# Recognition of a bacterial Aha1-like protein by a nanobody

The target was a bacterial protein containing an Activator of Hsp90 ATPase homologue 1/2-like C-terminal domain.

Target sequence: MSANIYQEVIIHSSPNSVYETLLNEQQFSEVTGGAPTKIVPEEGGHFSLFGGMIEGRTIELVANERIVQAWRAANWEPGVYSIAKFDIQTKGDETLLVFTHSGFPEEQKPHLEAGWHENYWLPLQKHLSE

Starting nanobody: QVQLQESGGGLVQPGGSLRLSCAASGSIVEDAFVGWYRQAPGKQREPVAISDPDGDTLYAEPVKGRFTISRDNAQNKVYLQMNSLKPEDTAVYYCWLLVLRERKGSWGQGTQVTVSS

The site combined helical target residues, including Thr32, His111 and Lys126, with the strand residue Met53 and loops around Gly33, Phe50 and Asn75. Numbering is sequential along each chain and follows no antibody scheme; CDR1, CDR2 and CDR3 are the nanobody's variable loops.

All structures and outcomes here were predicted by a structural model and remain unverified by experiment. The starting nanobody could not be placed reliably on the target.

## Ile50Leu and Arg103Asn

Mutating nanobody isoleucine 50 to leucine in CDR2 and arginine 103 to asparagine in CDR3 was predicted to impair binding. Neither design had a dependable pose, so contacts could not explain the difference.

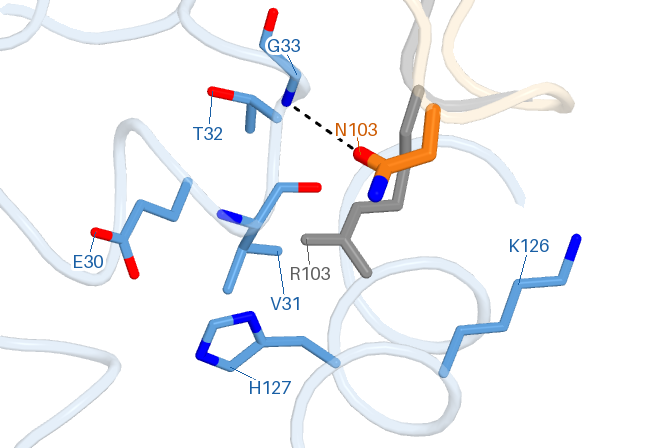
Arg103Asn near target Glu30, Lys126 and His127, with the old side chain gray, the new one orange and target residues blue. Each close-up shows one of several predicted models, with close polar atoms joined by dashes; a bond that most other predictions lack is treated as absent in the text.

## Leu98Gln

Changing leucine 98 to glutamine in CDR3 made the starting nanobody less likely to bind, by the model. Its placement remained uncertain, leaving the cost of this polar substitution unexplained.

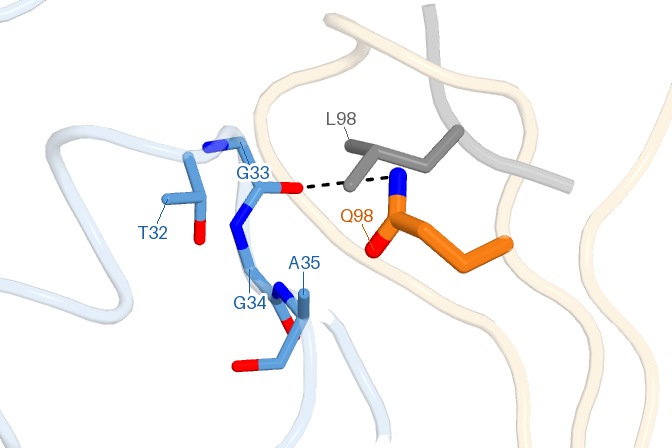
Leu98Gln beside target Thr32 through Ala35.

## Arg101Lys, Glu102Val and Gly105Ser

Three CDR3 mutations, arginine 101 to lysine, glutamate 102 to valine and glycine 105 to serine, were predicted to improve binding, giving the best design so far. A defined pose emerged, in which nanobody Ser105 hydrogen-bonded to the backbone of target Gly33 through both its own backbone and its hydroxyl, a group glycine lacks. The Lys101 backbone bonded to target Lys126, while Val102 made no lasting contact. The new bonds may have anchored the loop, although no mutation was tested alone.

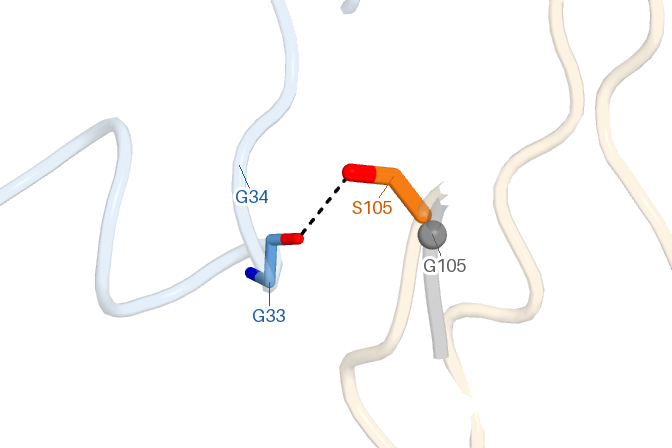
Gly105Ser beside target Gly33 and Gly34.

## Ile50Phe, Asp54Asn and Leu98Asp

With isoleucine 50 to phenylalanine, aspartate 54 to asparagine and leucine 98 to aspartate, predicted binding was far weaker than for the best design so far, and the pose became uncertain. In CDR2, Ile50 had rested on target Gly51 and Met53, and Asp54 had hydrogen-bonded to target His111. Leu98 had covered target Thr32 and Gly33, where burying a charge was one plausible penalty.

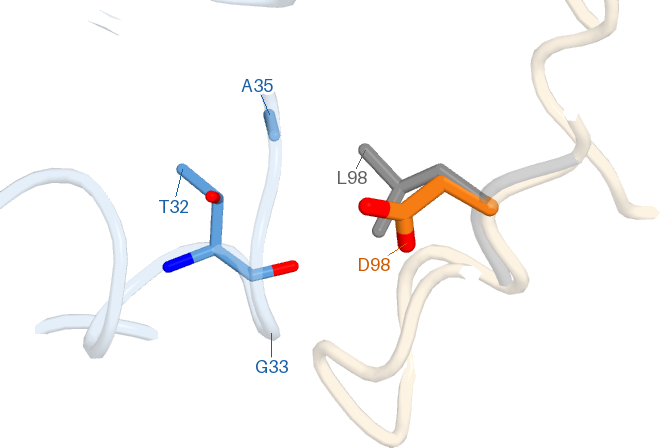
Leu98Asp, overlaid on the earlier pose, near target Thr32, Gly33 and Ala35.

## Leu100Val and Arg103Leu

The mutant combining leucine 100 to valine and arginine 103 to leucine was far less likely to bind, by the model, and had no reliable placement. Nanobody Leu100 had nestled among target Thr32, Phe50, Asn119 and Pro123. Arg103 had hydrogen-bonded to target His127 and the Glu30 and Val31 backbone, and formed a salt bridge with Glu130. Shorter reach at 100, lost polar bonding at 103, or both could account for the result.

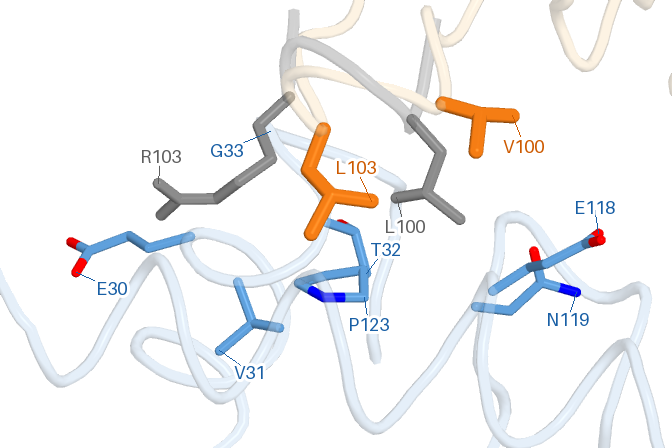
Arg103Leu and Leu100Val, overlaid on the earlier pose, near target Glu30, Thr32, Asn119 and Pro123.

## Asp52Val

On its own, aspartate 52 to valine in CDR2 was predicted to impair binding severely. The aspartate had lain against target Met53, and the mutant had no trustworthy pose. That contact explained little, though a branched, nonpolar side chain may fit poorly here.

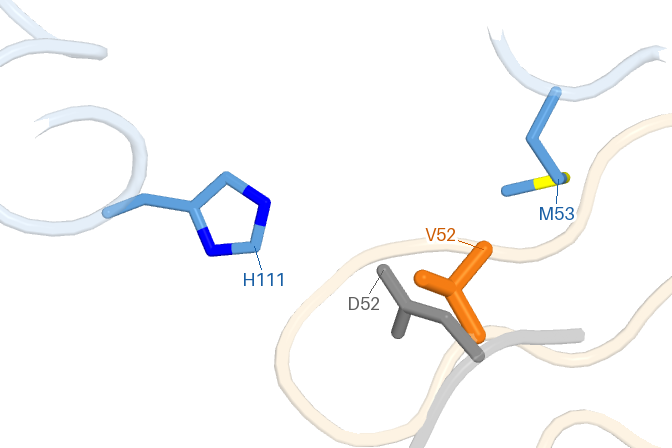
Asp52Val, overlaid on the earlier pose, near target Met53 and His111.

## Ile50Leu and Asp52Asn

Pairing isoleucine 50 to leucine with aspartate 52 to asparagine left predicted binding about the same, and neither was kept. Both residues still met target Met53, and Leu50 retained the contact with target Gly51. A charge at 52 thus appeared dispensable when shape and polarity were preserved.

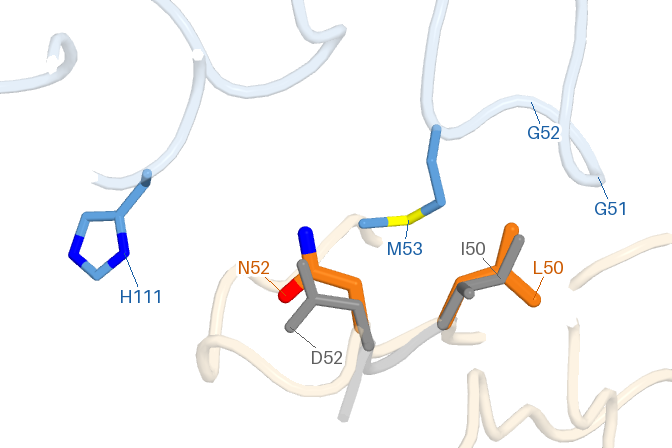
Ile50Leu and Asp52Asn near target Gly51, Met53 and His111.

## Thr57Ile and Leu58Ala

After the CDR2 mutations threonine 57 to isoleucine and leucine 58 to alanine, the nanobody was predicted to bind much more tightly, and both were carried forward. Residue 57 gave up a backbone hydrogen bond to target Asn75 and only grazed the surface. Ala58, however, added Asn75 to the leucine's contacts with target Met53 and Ala74, and nanobody Ser105 settled against target Gly34. The smaller alanine may have let the loop sit closer, but its contribution was not isolated.

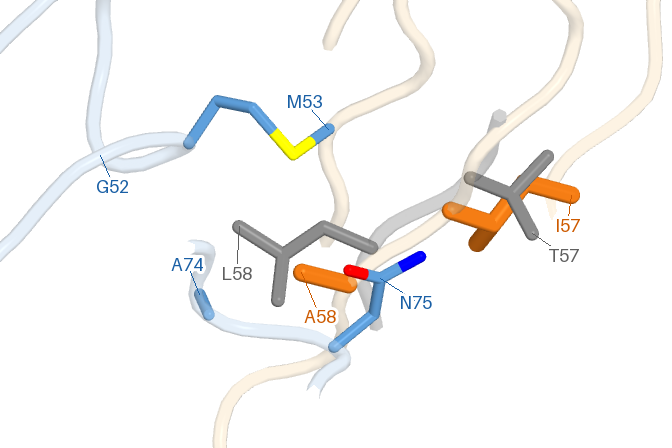
Leu58Ala and Thr57Ile near target Met53, Ala74 and Asn75.

## Ile57Thr, Leu98Asn and Lys104Arg

Together, isoleucine 57 to threonine, leucine 98 to asparagine and lysine 104 to arginine made predicted binding much weaker. Thr57 recovered its bond to target Asn75, and residue 104 stayed peripheral. Asn98 replaced packing against target Thr32 with a hydrogen bond to its backbone, while nanobody Leu100 lost target Pro123. The added bonds apparently did not repay the lost nonpolar contact.

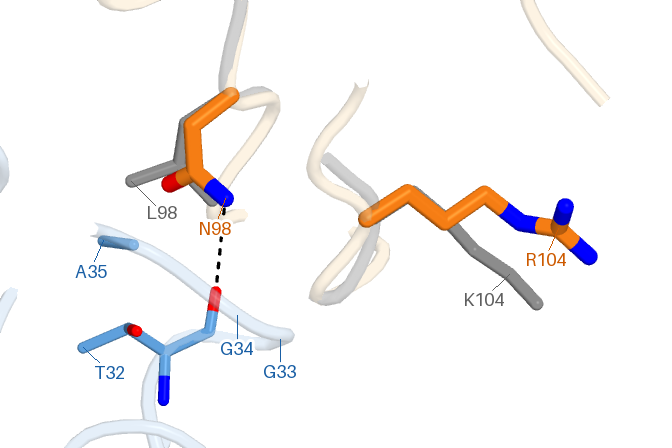
Leu98Asn and Lys104Arg beside target Thr32 through Ala35.

## Trp96Ile and Arg103Trp

Mutating tryptophan 96 to isoleucine and arginine 103 to tryptophan was predicted to impair binding greatly, leaving no credible pose. The broad ring of Trp96, in CDR3, had covered target Ala35, Pro36 and Gly51. Isoleucine offers less surface, and tryptophan at 103 cannot form arginine's salt bridge, so either change could have been responsible.

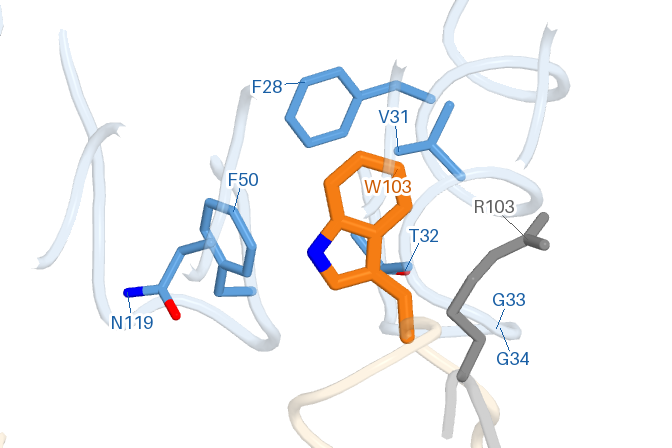
Arg103Trp, overlaid on the earlier pose, near target Phe28, Val31, Thr32 and Phe50.

## Arg103Val and Lys104Leu

A mutant carrying arginine 103 to valine and lysine 104 to leucine was predicted to bind more weakly. Val103 touched target Gly33 and Lys126 but lacked arginine's polar network, and Leu104 remained marginal. The nanobody's Ser105 hydroxyl also lost its bond to target Gly33. Extra packing by nanobody Phe33 and Leu98 seemed insufficient compensation.

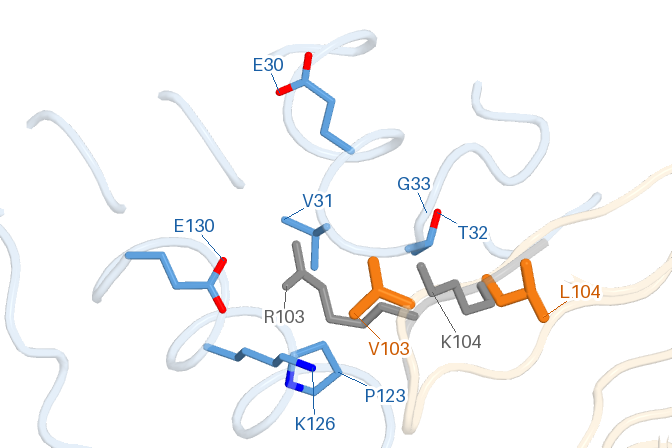
Arg103Val and Lys104Leu near target Glu30, Gly33, Lys126 and Glu130.

## Phe33Leu and Leu100Tyr

Changing phenylalanine 33 to leucine in CDR1 and leucine 100 to tyrosine made the nanobody far less likely to bind, by the model, and its position became unclear. Both original residues had pressed against target Phe50, with Phe33 also reaching target Met53. Shrinking one and enlarging the other may have spoiled the fit around this hydrophobic patch.

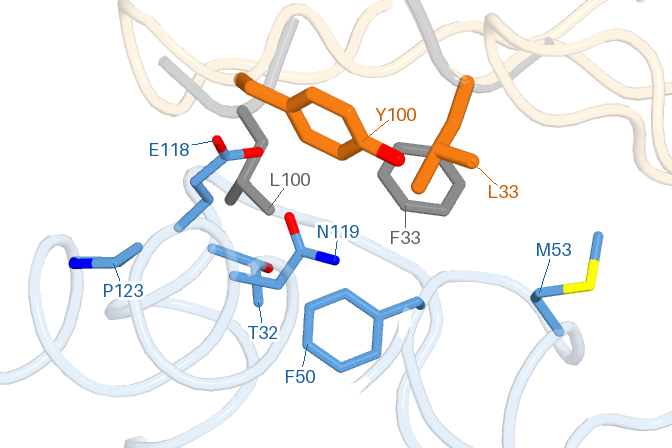
Leu100Tyr and Phe33Leu, overlaid on the earlier pose, near target Phe50, Met53 and Asn119.

## Ser105Gln

For serine 105 to glutamine, predicted binding was far weaker. Glutamine bonded to the backbone of target Gly34, but serine's bonds to Gly33 disappeared, and nanobody Leu98 lost contact with target Thr32. The longer side chain probably disturbed the close approach of the two backbones.

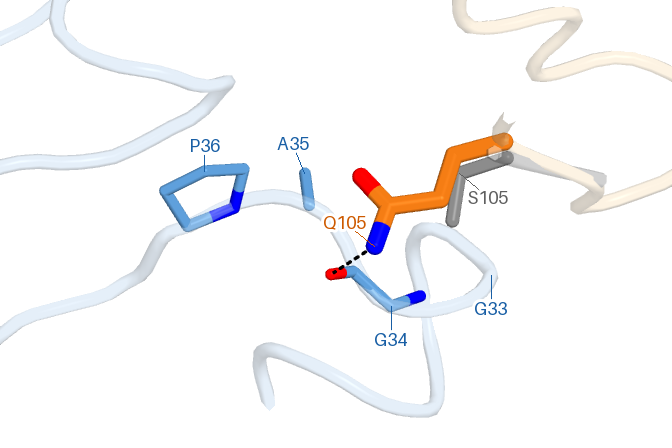
Ser105Gln beside target Gly33 through Pro36.

## Asp56Tyr

The CDR2 mutation aspartate 56 to tyrosine was predicted to improve binding and joined the best design so far. Where aspartate had merely brushed the surface, tyrosine lay against target Asn75, Gln108 and His111 and hydrogen-bonded to Gln108, suggesting that its ring and hydroxyl bridged a gap. Nanobody Asp52 gained a bond to target His111, and nanobody Phe33 and Leu98 gained packing. These additions apparently outweighed some lost contacts, including the bond from the Ser105 hydroxyl.

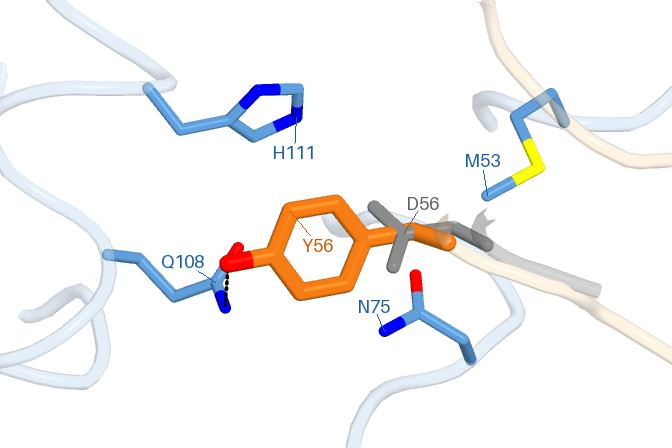
Asp56Tyr near target Met53, Asn75, Gln108 and His111.

## Asp52Ser, Tyr56Phe and Arg103Met

Combining aspartate 52 to serine, tyrosine 56 to phenylalanine and arginine 103 to methionine was predicted to impair binding sharply. No dependable pose remained. The mutations removed groups that had bonded to target His111, Gln108 and Glu130, respectively, but their individual costs could not be separated.

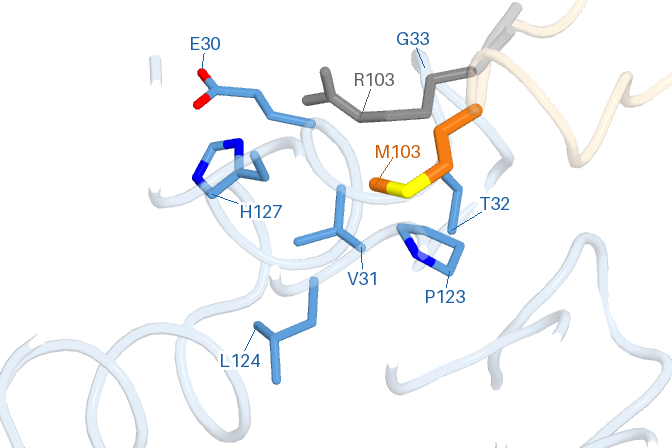
Arg103Met, overlaid on the earlier pose, near target Glu30, Val31, Pro123 and His127.

## Lys104Arg and Ser105Asp

With lysine 104 to arginine and serine 105 to aspartate, the nanobody was predicted to bind much more weakly. Contacts at both positions were unchanged and offered no explanation. Elsewhere, despite some new packing, Tyr56 lost its bond to target Gln108 and Leu98 lost target Ala35. A carboxylate near the target loop's backbone carbonyls may have been unfavorable.

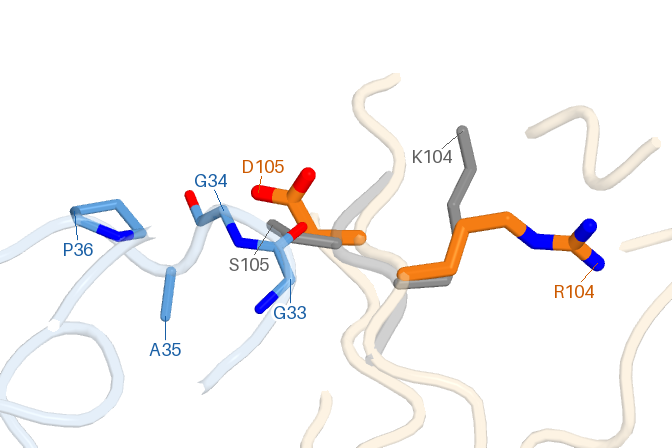
Ser105Asp and Lys104Arg beside target Gly33 through Pro36.

## Ile57Leu and Leu100Pro

Mutating isoleucine 57 to leucine and leucine 100 to proline made little difference to predicted binding, and the pair was not retained. Leu57 stayed at the margin, while Pro100 preserved the packing against target Thr32, Phe50 and Asn119. Gains elsewhere, including a backbone bond between nanobody Lys101 and target Glu118, seemed to balance contacts lost by nanobody Ala58 and Trp96.

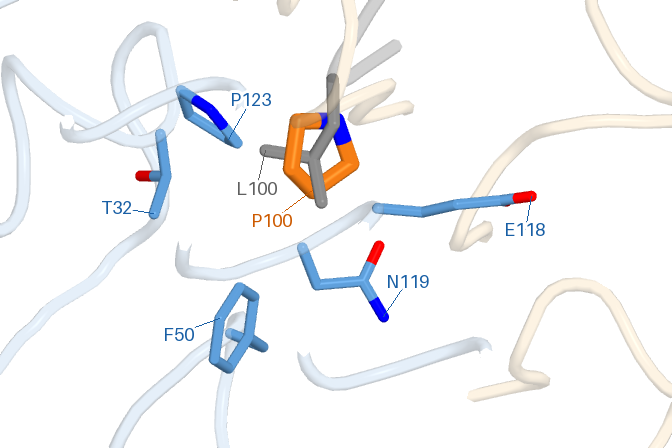
Leu100Pro near target Thr32, Phe50, Glu118 and Asn119.

## Ile57Val and Ser105Arg

The mutant with isoleucine 57 to valine and serine 105 to arginine was far less likely to bind, by the model. It adopted a different pose, with Val57 bonding to the backbone of target Tyr81 and Arg105 to that of target Ile59. Arginine may have been too large for the original position beside target Gly33.

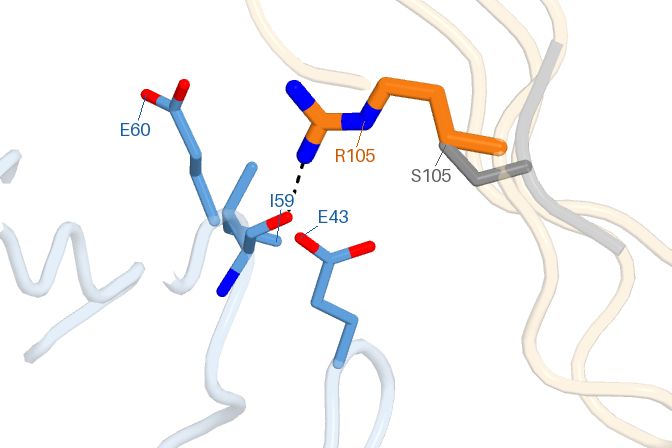
Ser105Arg near target Glu43, Ile59 and Glu60, with the earlier nanobody overlaid on the new pose.

## The resulting design and what the target favors

The best design overall carried tyrosine 56, isoleucine 57, alanine 58, lysine 101, valine 102 and serine 105 in place of the starting residues. It was predicted to bind far more tightly than the starting nanobody, through a confidently modelled interface.

Final sequence: QVQLQESGGGLVQPGGSLRLSCAASGSIVEDAFVGWYRQAPGKQREPVAISDPDGYIAYAEPVKGRFTISRDNAQNKVYLQMNSLKPEDTAVYYCWLLVLKVRKSSWGQGTQVTVSS

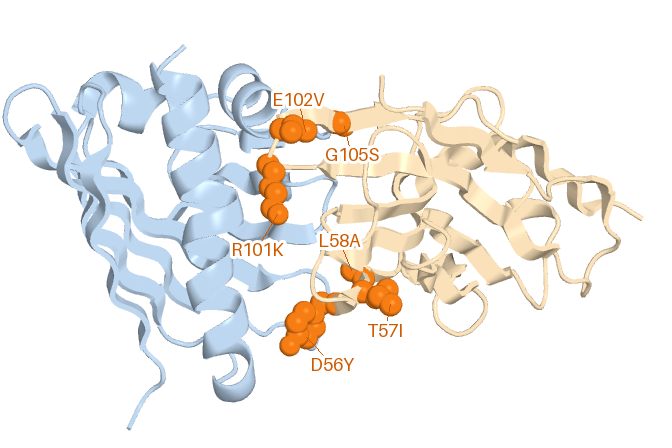
The final complex, with the target pale blue, the nanobody pale orange and side chains that differ from the start as orange spheres.

The predictions favor a nonpolar center. Nanobody Phe33 and Ile50 covered target Met53, while Trp96, Leu98 and Leu100 spanned the surface around target Thr32, Ala35 and Phe50. Framework residues Tyr37 and Trp107 added packing against target Pro36. Leucine at 50 and proline at 100 were tolerated within double mutants.

Around that center, they favor specific polar partners: arginine at 103 for target Glu130, His127 and nearby backbone; aspartates at 52 and 54 for target His111, with asparagine a possible alternative at 52; and tyrosine at 56 for target Gln108. Small residues appear to suit the close approaches, with serine at 105 against target Gly33 and, less certainly, alanine at 58 against target Ala74 and Asn75.

They argue against valine at 52, polar residues at 98, long or charged side chains at 105, and replacing Arg103 or the aromatic rings at 33 and 96, although much of that evidence came from combined mutations.